Antibody variants against a bacterial gamma-glutamylcyclotransferase

An arginine on a strand of the target, met by acidic side chains from the antibody's heavy chain, is the most distinctive residue of this site. Around it lie more arginines and patches of nonpolar surface. The target is a gamma-glutamylcyclotransferase from an Alphaproteobacteria bacterium, and the binder is an antibody Fv. All structures and outcomes here are computed, not measured.

Target sequence: MPRARVTQQNRPAKLYFAYGSNMHMPSMRIRCPRARLLSTAMLSDWEFFINTQGYASIRPVDDQEVHGALWTIGPREEAALNLYEDIADQLYLRVTVNVISSRETYRDVLTYVATNRRPGRPRAGYMPLVHESAEQLDLPEGYRDFLRTWD

Starting design: VH: EVQLVESGGGLVQPGGSLRLSCAASGFDLDDYDMHWVRQAPGKGLEWVAYIRVEWDFMSYADSVKGRFTISADTSKNTAYLQMNSLRAEDTAVYYCAREGSYYDSDSGTYYYGGLDYWGQGTLVTVSS VL: DIQMTQSPSSLSASVGDRVTITCRASQSIINDLAWYQQKPGKAPKLLIYSASSLQSGVPSRFSGSRSGTDFTLTISSLQPEDFATYYCQQYYTIPVTFGQGTKVEIK

Co-folded model of the target and the binder:
């Protein structure tokens, strides 16, 4: 079987910031097999939370930060992510943010923010996945401790 | 048969420029990531740059950022490395290489990685 | 950036010996590790991808394994044609990085 590509037309890459389940390398390789991890990154003045539906999101909060994975993706990967995040039913909204790696600031980076902004509890099995991913990516220890407050 | 042939190496003065070519056959450049890797005389391998042609995405080693540009011409099935502001430490054999893709029957998915085909290399010497 | 540290930098062995080369990553790279063989004056040749998967056409005496961030290339019975320099390479993140190489000399 050839590489999973249905068109021969070149399309520019986008950058995508993942802070939840899409930090998980095995899941992301299934969902977006051609996505490539560029680095870890940090989003200033935002905070991770779990909403009342049990889904992870982020919200603007001064002096807080979100750490995650910065992915390069193409149009097929973006379409797959839009389906996964259920954009059509407005479970998540597409947002652009600026994120910082150890080397530089990346502007106009795609991320997804849940429409439900009320804090709640995670679905069973969700936070263990996030913790495994954060450890694998070697995210800062203080941030990993913060994520455990959502168990 | 997959084949990669580099050309364009030679002797150049410090501050000069060269353009290397990597002519590919047996596969389409827009289906694979293409890399440049260099090797200074008696030294190890150093990654220089790669291009994913389909996405027009390029990335560079810090040692060459701002001086080198990787590109491709899909109509000629050829990748290029434009080297500007050359320095003595850029002296090396320059290889182009293709990043492979592999089907894993156990998981039923494709994995990407590893440079499965390499050209013969082209020598760049930067000397007064 | 992820540093790849190979050991030993060189070794001498006899035909028929079992040879082990190690490569340590400075952080977890899962299985995104390749091994290459390079003979003098030639381009590198891919031996192993995904830490342990043997590239097509490579003799079965070559194998790779992983324990955490430590990766091992093993040649079960060294042959005269195995005189070469060996490199590991991670492709987990950009920039892609190589180990410094291990030269294998046959006594």
């Amino acid at each position: 079987m050839p590489r999973a590509r249905v068109t021969q037309q070149n399309r520019p890459a986008k950058l995508y910031f993942a802070y939840g389940s899409n930090m998980h390398m095995p899941s992301m390789r299934i969902r977006c097999p051609r996505a490539r991890l560029l680095s870890t990154a940090m989003l200033s003045d935002w905070e991770f939370f779990i909403n009342t539906q049990g889904y992870a999101s982020i919200r603007p909060v001064d002096d807080q930060e979100v750490h995650g994975a910065l992915w390069t993706i193409g149009p097929r990967e973006e379409a797959a992510l839009n389906l996964y995040e259920d954009i059509a039913d407005q479970l998540y909204l597409r947002v652009t943010v600026n994120v910082i790696s150890s080397r530089e600031t990346y502007r106009d980076v795609l991320t997804y923010v849940a429409t439900n902004r009320r804090p709640g509890r995670p679905r069973a099995g969700y936070m263990p996945l996030v913790h495994e991913s954060a450890e694998q990516l070697d995210l800062p220890e203080g941030y990993r401790d913060f994520l455990r407050t959502w168990d | 048969e997959v084949q990669l042939v580099e050309s364009g190496g030679g002797l150049v003065q410090p501050g000069g420029s060269l353009r290397l070519s990597c002519a590919a056959s047996g596969f389409d450049l827009d289906d694979y990531d293409m890399h440049w890797v260099r090797q200074a005389p008696g030294k190890g391998l150093e990654w220089v740059a790669y291009i994913r042609v389909e996405w027009d995405f390029m990335s560079y080693a810090d040692s060459v950022k701002g001086r080198f540009t990787i590109s491709a011409d899909t109509s000629k099935n050829t990748a290029y490395l434009q080297m500007n502001s050359l320095r003595a430490e850029d002296t090396a054999v320059y290889y182009c290489a293709r990043e492979g893709s592999y089907y894993d029957s156990d998981s039923g998915t494709y994995y990407y990685g590893g440079l499965d085909y390499w050209g013969q290399g082209t020598l760049v010497t930067v000397s007064s | 950036d992820i540093q790849m540290t190979q050991s030993p930098s060189s070794l001498s062995a006899s035909v028929g010996d079992r040879v082990t080369i190690t490569c340590r990553a400075s952080q977890s790279i899962i299985n995104d590790l390749a091994w290459y063989q390079q003979k003098p004056g030639k381009a590198p040749k891919l031996l192993i991808y995904s830490a342990s998967s043997l590239q097509s056409g490579v003799p079965s005496r070559f194998s790779g394994s992983r324990s955490g961030t430590d990766f091992t290339l093993t040649i079960s019975s060294l042959q005269p044609e195995d005189f070469a320099t060996y490199y590991c390479q991670q492709y987990y993140t950009i920039p892609v990085t190589f180990g410094q190489g291990t030269k294998v000399e046959i006594k």

Numbering runs sequentially along each chain. That arginine is target R36, which forms salt bridges with heavy-chain D33 and E99. The starting design serves as the current lead until a variant outranks it.

Round 1 makes heavy-chain Y50R and light-chain Y92F, and the design ranks lower. Heavy-chain Y50 rests against target R36, so an arginine there brings like charges together, a plausible cost. Light-chain F92 stays against target M25 and L37 and reaches L137, but lacks the tyrosine's hydrogen bond to Q136.

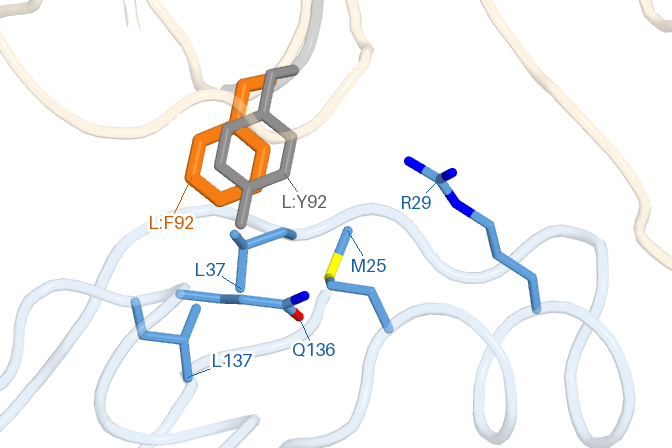
Light-chain Y92F near target M25, L37, Q136 and L137, with the old side chain gray, the new one orange and target residues blue. The close-ups each come from a single predicted structure, whose polar contacts are dashed; only those that persist from model to model count as bonds in the text.

With heavy-chain E99Y/Y112F in round 2, the modelled interaction gets much weaker. In the current lead, E99 pairs with target R36 and Y112 lies against target R3 and R34. The variant has no reliable placement, so the lost salt bridge is only a likely explanation.

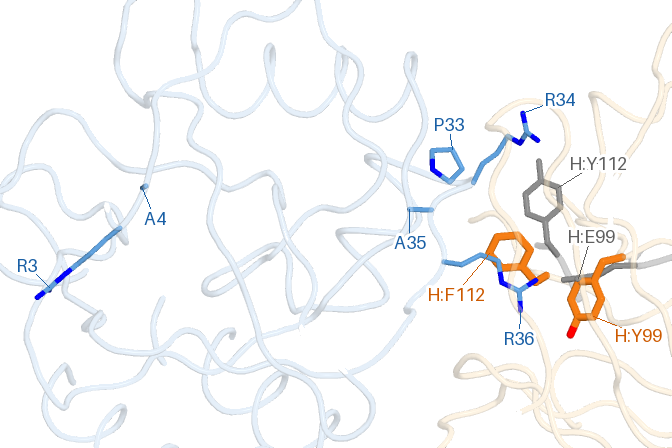
Heavy-chain E99Y/Y112F with target R3, R34 and R36.

Round 3 tries light-chain D32G/Y91F, which comes out far behind in the prediction. Glycine removes the carboxylate that pairs with target R29, while Y91 only grazes target R36 to begin with. The missing charge is the more obvious suspect, though the new binding geometry is uncertain.

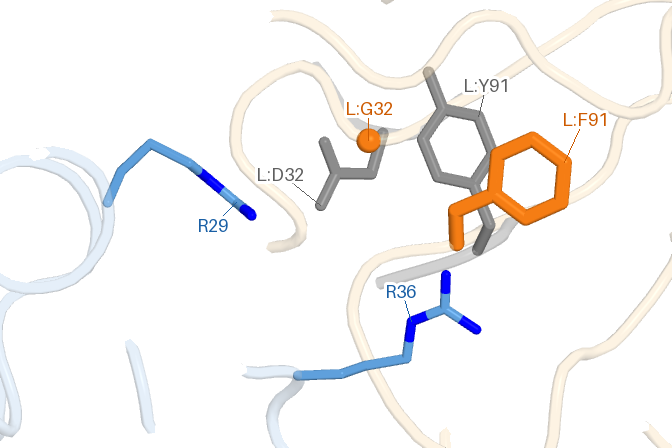
Light-chain D32G/Y91F with target R29 and R36.

Heavy-chain Y50K/F57L, in round 4, is computed to be strongly unfavorable. No dependable pose emerges. Lysine would put a positive charge beside target R36, and leucine would replace a ring that covers target A13 and T72, so either could contribute.

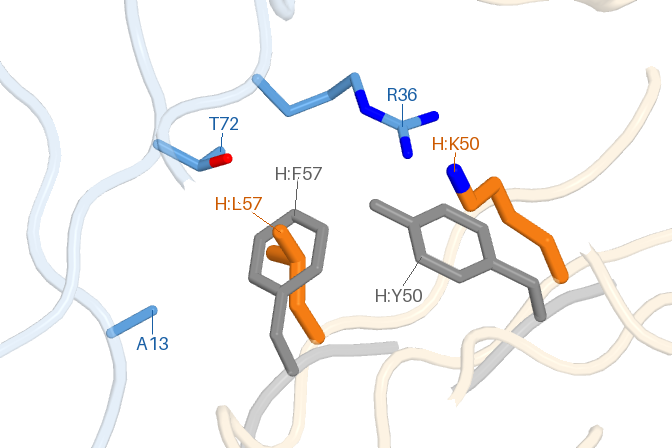
Heavy-chain Y50K/F57L with target A13, R36 and T72.

Round 5 combines heavy-chain E99N with light-chain D32P and ranks far lower. The changes remove the acids paired with target R36 and R29, respectively, and proline may also distort its loop. The complex cannot be modelled with confidence, but the result fits a basic surface that needs acidic partners.

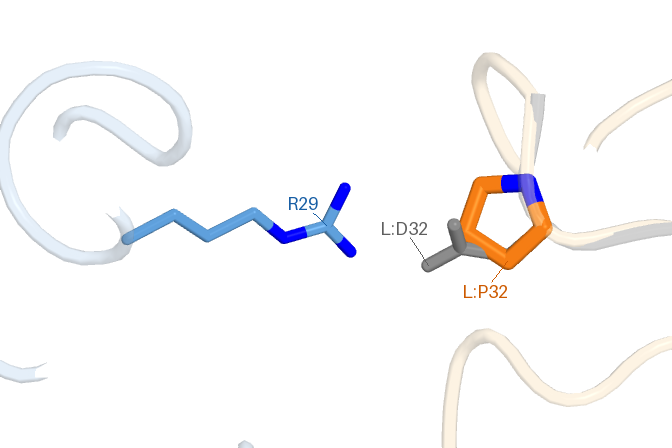
Light-chain D32P beside target R29, with the variant laid onto the earlier design's pose.

In round 6, with heavy-chain R52T/V53I, the modelled interface deteriorates sharply. R52 sits close to the like charges of target R34 and R36, yet it also hydrogen-bonds to the R34 backbone, while V53 only brushes target N10. Threonine may be too short to keep that bond, though there is no trustworthy pose to check.

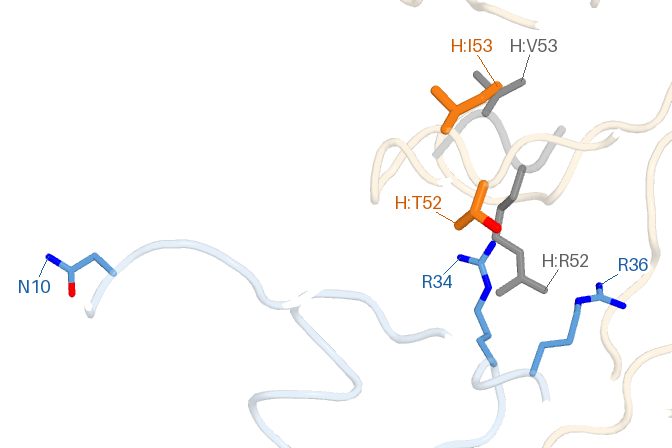
Heavy-chain R52T/V53I with target N10, R34 and R36.

Round 7 introduces heavy-chain F57V and light-chain I30V, and the variant falls far behind in the prediction. Both shrink nonpolar side chains, the first lying on target A13 and T72, the second on target M25 and Q136. Poorer packing is a reasonable guess, with the variant's position unresolved.

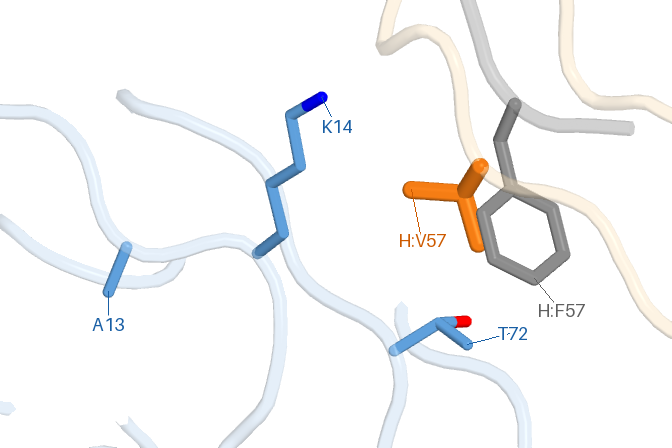
Heavy-chain F57V with target A13, K14 and T72.

Round 8 makes heavy-chain F27W and light-chain I94G, and the design ranks higher. Light-chain position 94 trades side-chain packing against target L38 for a backbone-to-backbone hydrogen bond with it, perhaps because glycine lets the loop approach the strand. Heavy-chain position 27 has no consistent target contact before or after, though an indirect effect is possible. Both changes enter the current lead.

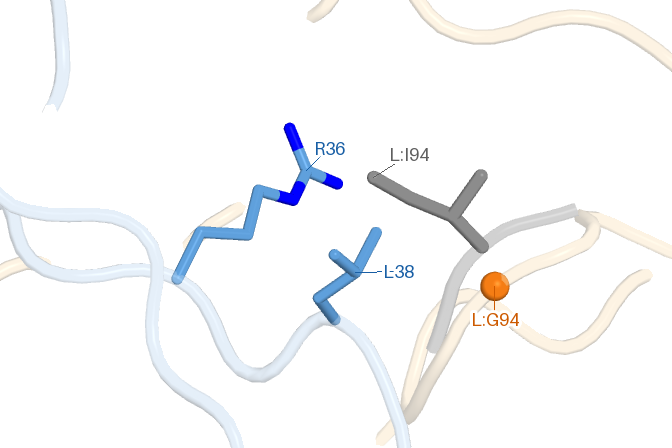
Light-chain I94G with target R36 and L38.

Heavy-chain F57E and light-chain Y92P follow in round 9, and the modelled interaction becomes much weaker. Glutamate puts a charge where a ring meets target A13 and T72. Proline removes the tyrosine that lies on target M25 and L37 and bonds to the Q136 backbone. Lost nonpolar cover may be why no convincing pose appears.

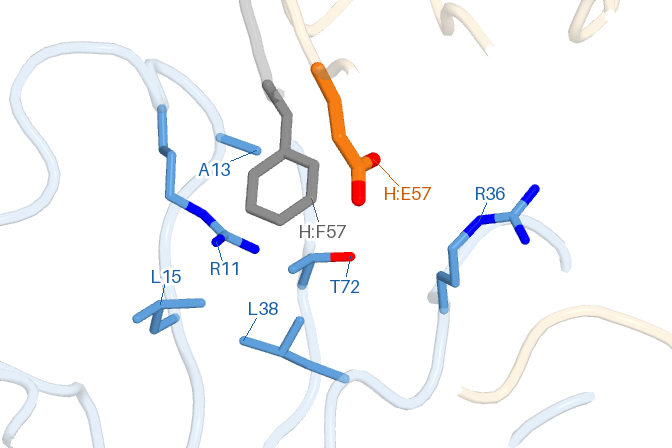
Heavy-chain F57E with target A13, L38 and T72.

Round 10, heavy-chain Y110W with light-chain S28K, is computed to be unfavorable. The lysine gains a salt bridge to target E135, but the tryptophan loses the tyrosine's contact with target P33. Light-chain G94 also loses its bond to target L38, and heavy-chain K65 its salt bridge to target E104. These losses seem to outweigh the gain.

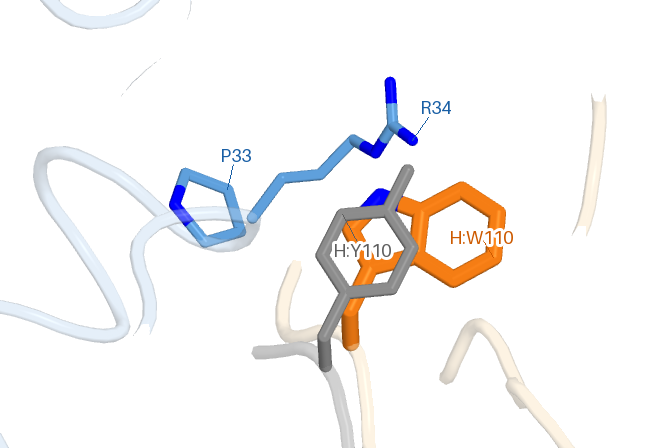
Heavy-chain Y110W with target P33 and R34.

With heavy-chain D30T/W55V in round 11, the modelled interface deteriorates. W55 spreads across target A13, R34, T72, I73, G74 and E77, whereas valine meets P12, K14 and P75 in a shifted pose. Position 30 loses its hydrogen bond to target Q8, and heavy-chain D33 parts from target R36. The large ring may help hold the antibody in register.

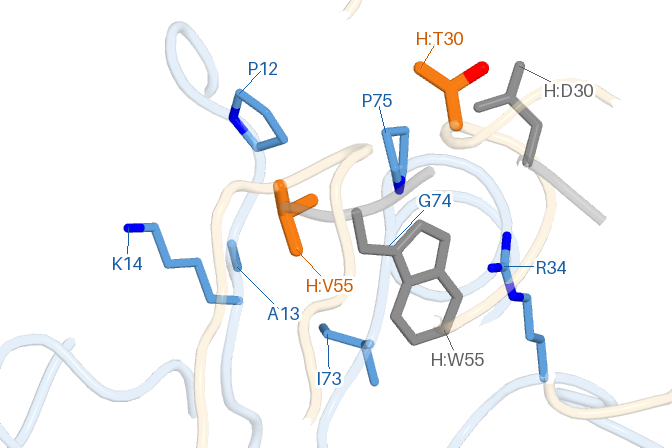
Heavy-chain D30T/W55V with target P12, A13, K14, R34 and P75.

Round 12 pairs heavy-chain T109I with light-chain Y92L and comes out ahead in the prediction. Leucine keeps the packing against target M25 and L37 without the hydrogen bond to Q136. Light-chain Y91 and T93 gain backbone hydrogen bonds to target R36, while T93 and G94 lose their bonds to target L38. The isoleucine only skims target R29 and I30, where threonine sat against R29, so the light-chain rearrangement is the likelier explanation. Both changes are kept.

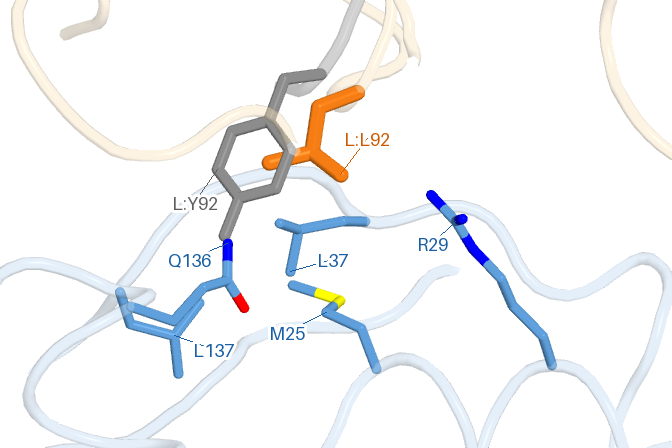
Light-chain Y92L with target M25, L37 and Q136.

In round 13, with heavy-chain S59T/G113S, the modelled interface improves. Threonine, with its extra methyl group, settles against target L38, which serine hardly reaches. Position 113 makes no lasting target contact either way, but could influence loop shape. Heavy-chain I109 now rests on target R29, and heavy-chain E54 gains a backbone hydrogen bond with target R11. The pair joins the current lead.

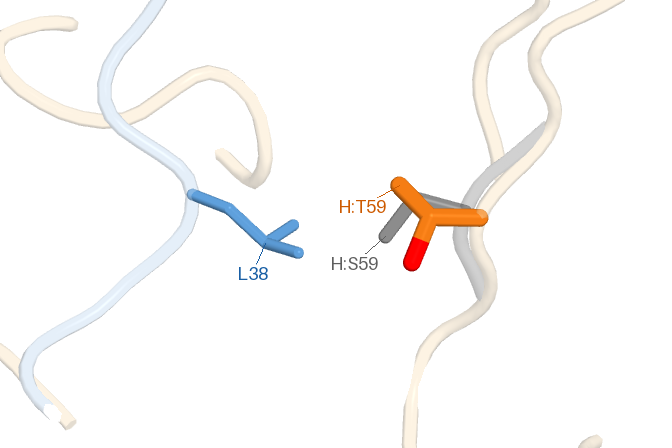
Heavy-chain S59T with target L38.

Round 14 tries heavy-chain Y112F and light-chain I30A, and the modelled interaction gets weaker. Phenylalanine still lies against target R36 but has no hydroxyl for the R34 backbone. Alanine loses target M25 and scarcely reaches Q136, which also loses its hydrogen bond with light-chain S28. Either change could be responsible.

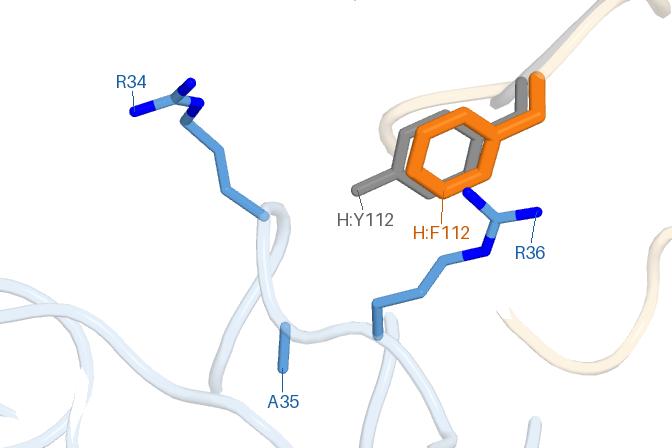
Heavy-chain Y112F with target R34, A35 and R36.

Heavy-chain T59S/E99Y, in round 15, ranks far lower. Serine gives up most of the contact with target L38, and tyrosine replaces the salt bridge to target R36 with a glancing touch. Every variant lacking E99 fares very poorly, which suggests that its charge matters, although it is never changed alone.

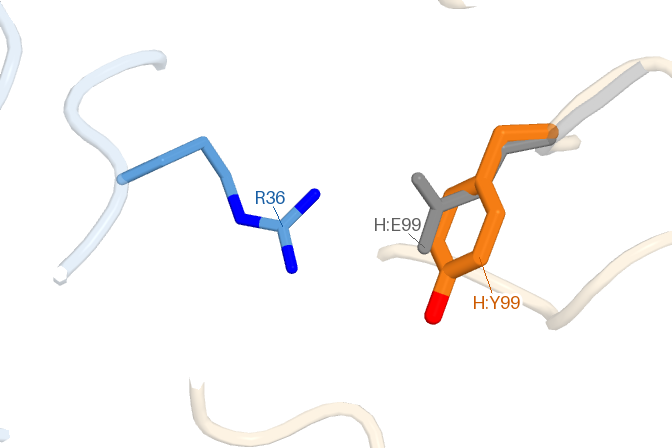
Heavy-chain E99Y beside target R36, with the old binder laid onto the new pose.

The best design overall comes from round 13 and carries heavy-chain F27W/S59T/T109I/G113S and light-chain Y92L/I94G. It ranks far higher than the start, and its interface is predicted with confidence.

Final design: VH: EVQLVESGGGLVQPGGSLRLSCAASGWDLDDYDMHWVRQAPGKGLEWVAYIRVEWDFMTYADSVKGRFTISADTSKNTAYLQMNSLRAEDTAVYYCAREGSYYDSDSGIYYYSGLDYWGQGTLVTVSS VL: DIQMTQSPSSLSASVGDRVTITCRASQSIINDLAWYQQKPGKAPKLLIYSASSLQSGVPSRFSGSRSGTDFTLTISSLQPEDFATYYCQQYLTGPVTFGQGTKVEIK

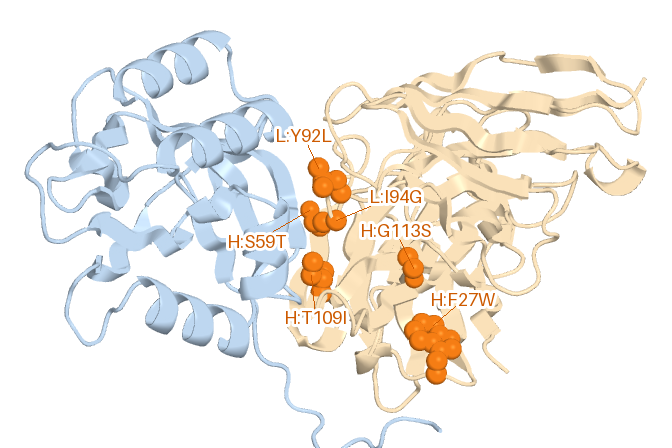
The whole final complex, with the target pale blue, the binder pale orange and side chains that differ from the start as orange spheres.

The predictions favor acids facing the target's arginines: heavy-chain D33 and E99 at R36, heavy-chain E54 at R11 and R34, and light-chain D32 at R29. They favor large aromatics at heavy-chain 55 and 57 over target A13 and T72, and tyrosine at heavy-chain 110 against target P33. Heavy-chain R52 and Y112 supply side chains that can hydrogen-bond to the target R34 backbone. Around target M25, L37 and L38, the preferred set is aliphatic side chains at light-chain 30 and 92, threonine at heavy-chain 59, and glycine at light-chain 94, whose backbone pairs with target L37 in the final design.

Because the changes always come in pairs, each single-position preference is an inference. On that footing, the predictions argue against removing the acids at heavy-chain 99 and light-chain 32, placing a positive charge at heavy-chain 50, or shrinking heavy-chain 52, 55 and 57 or light-chain 30.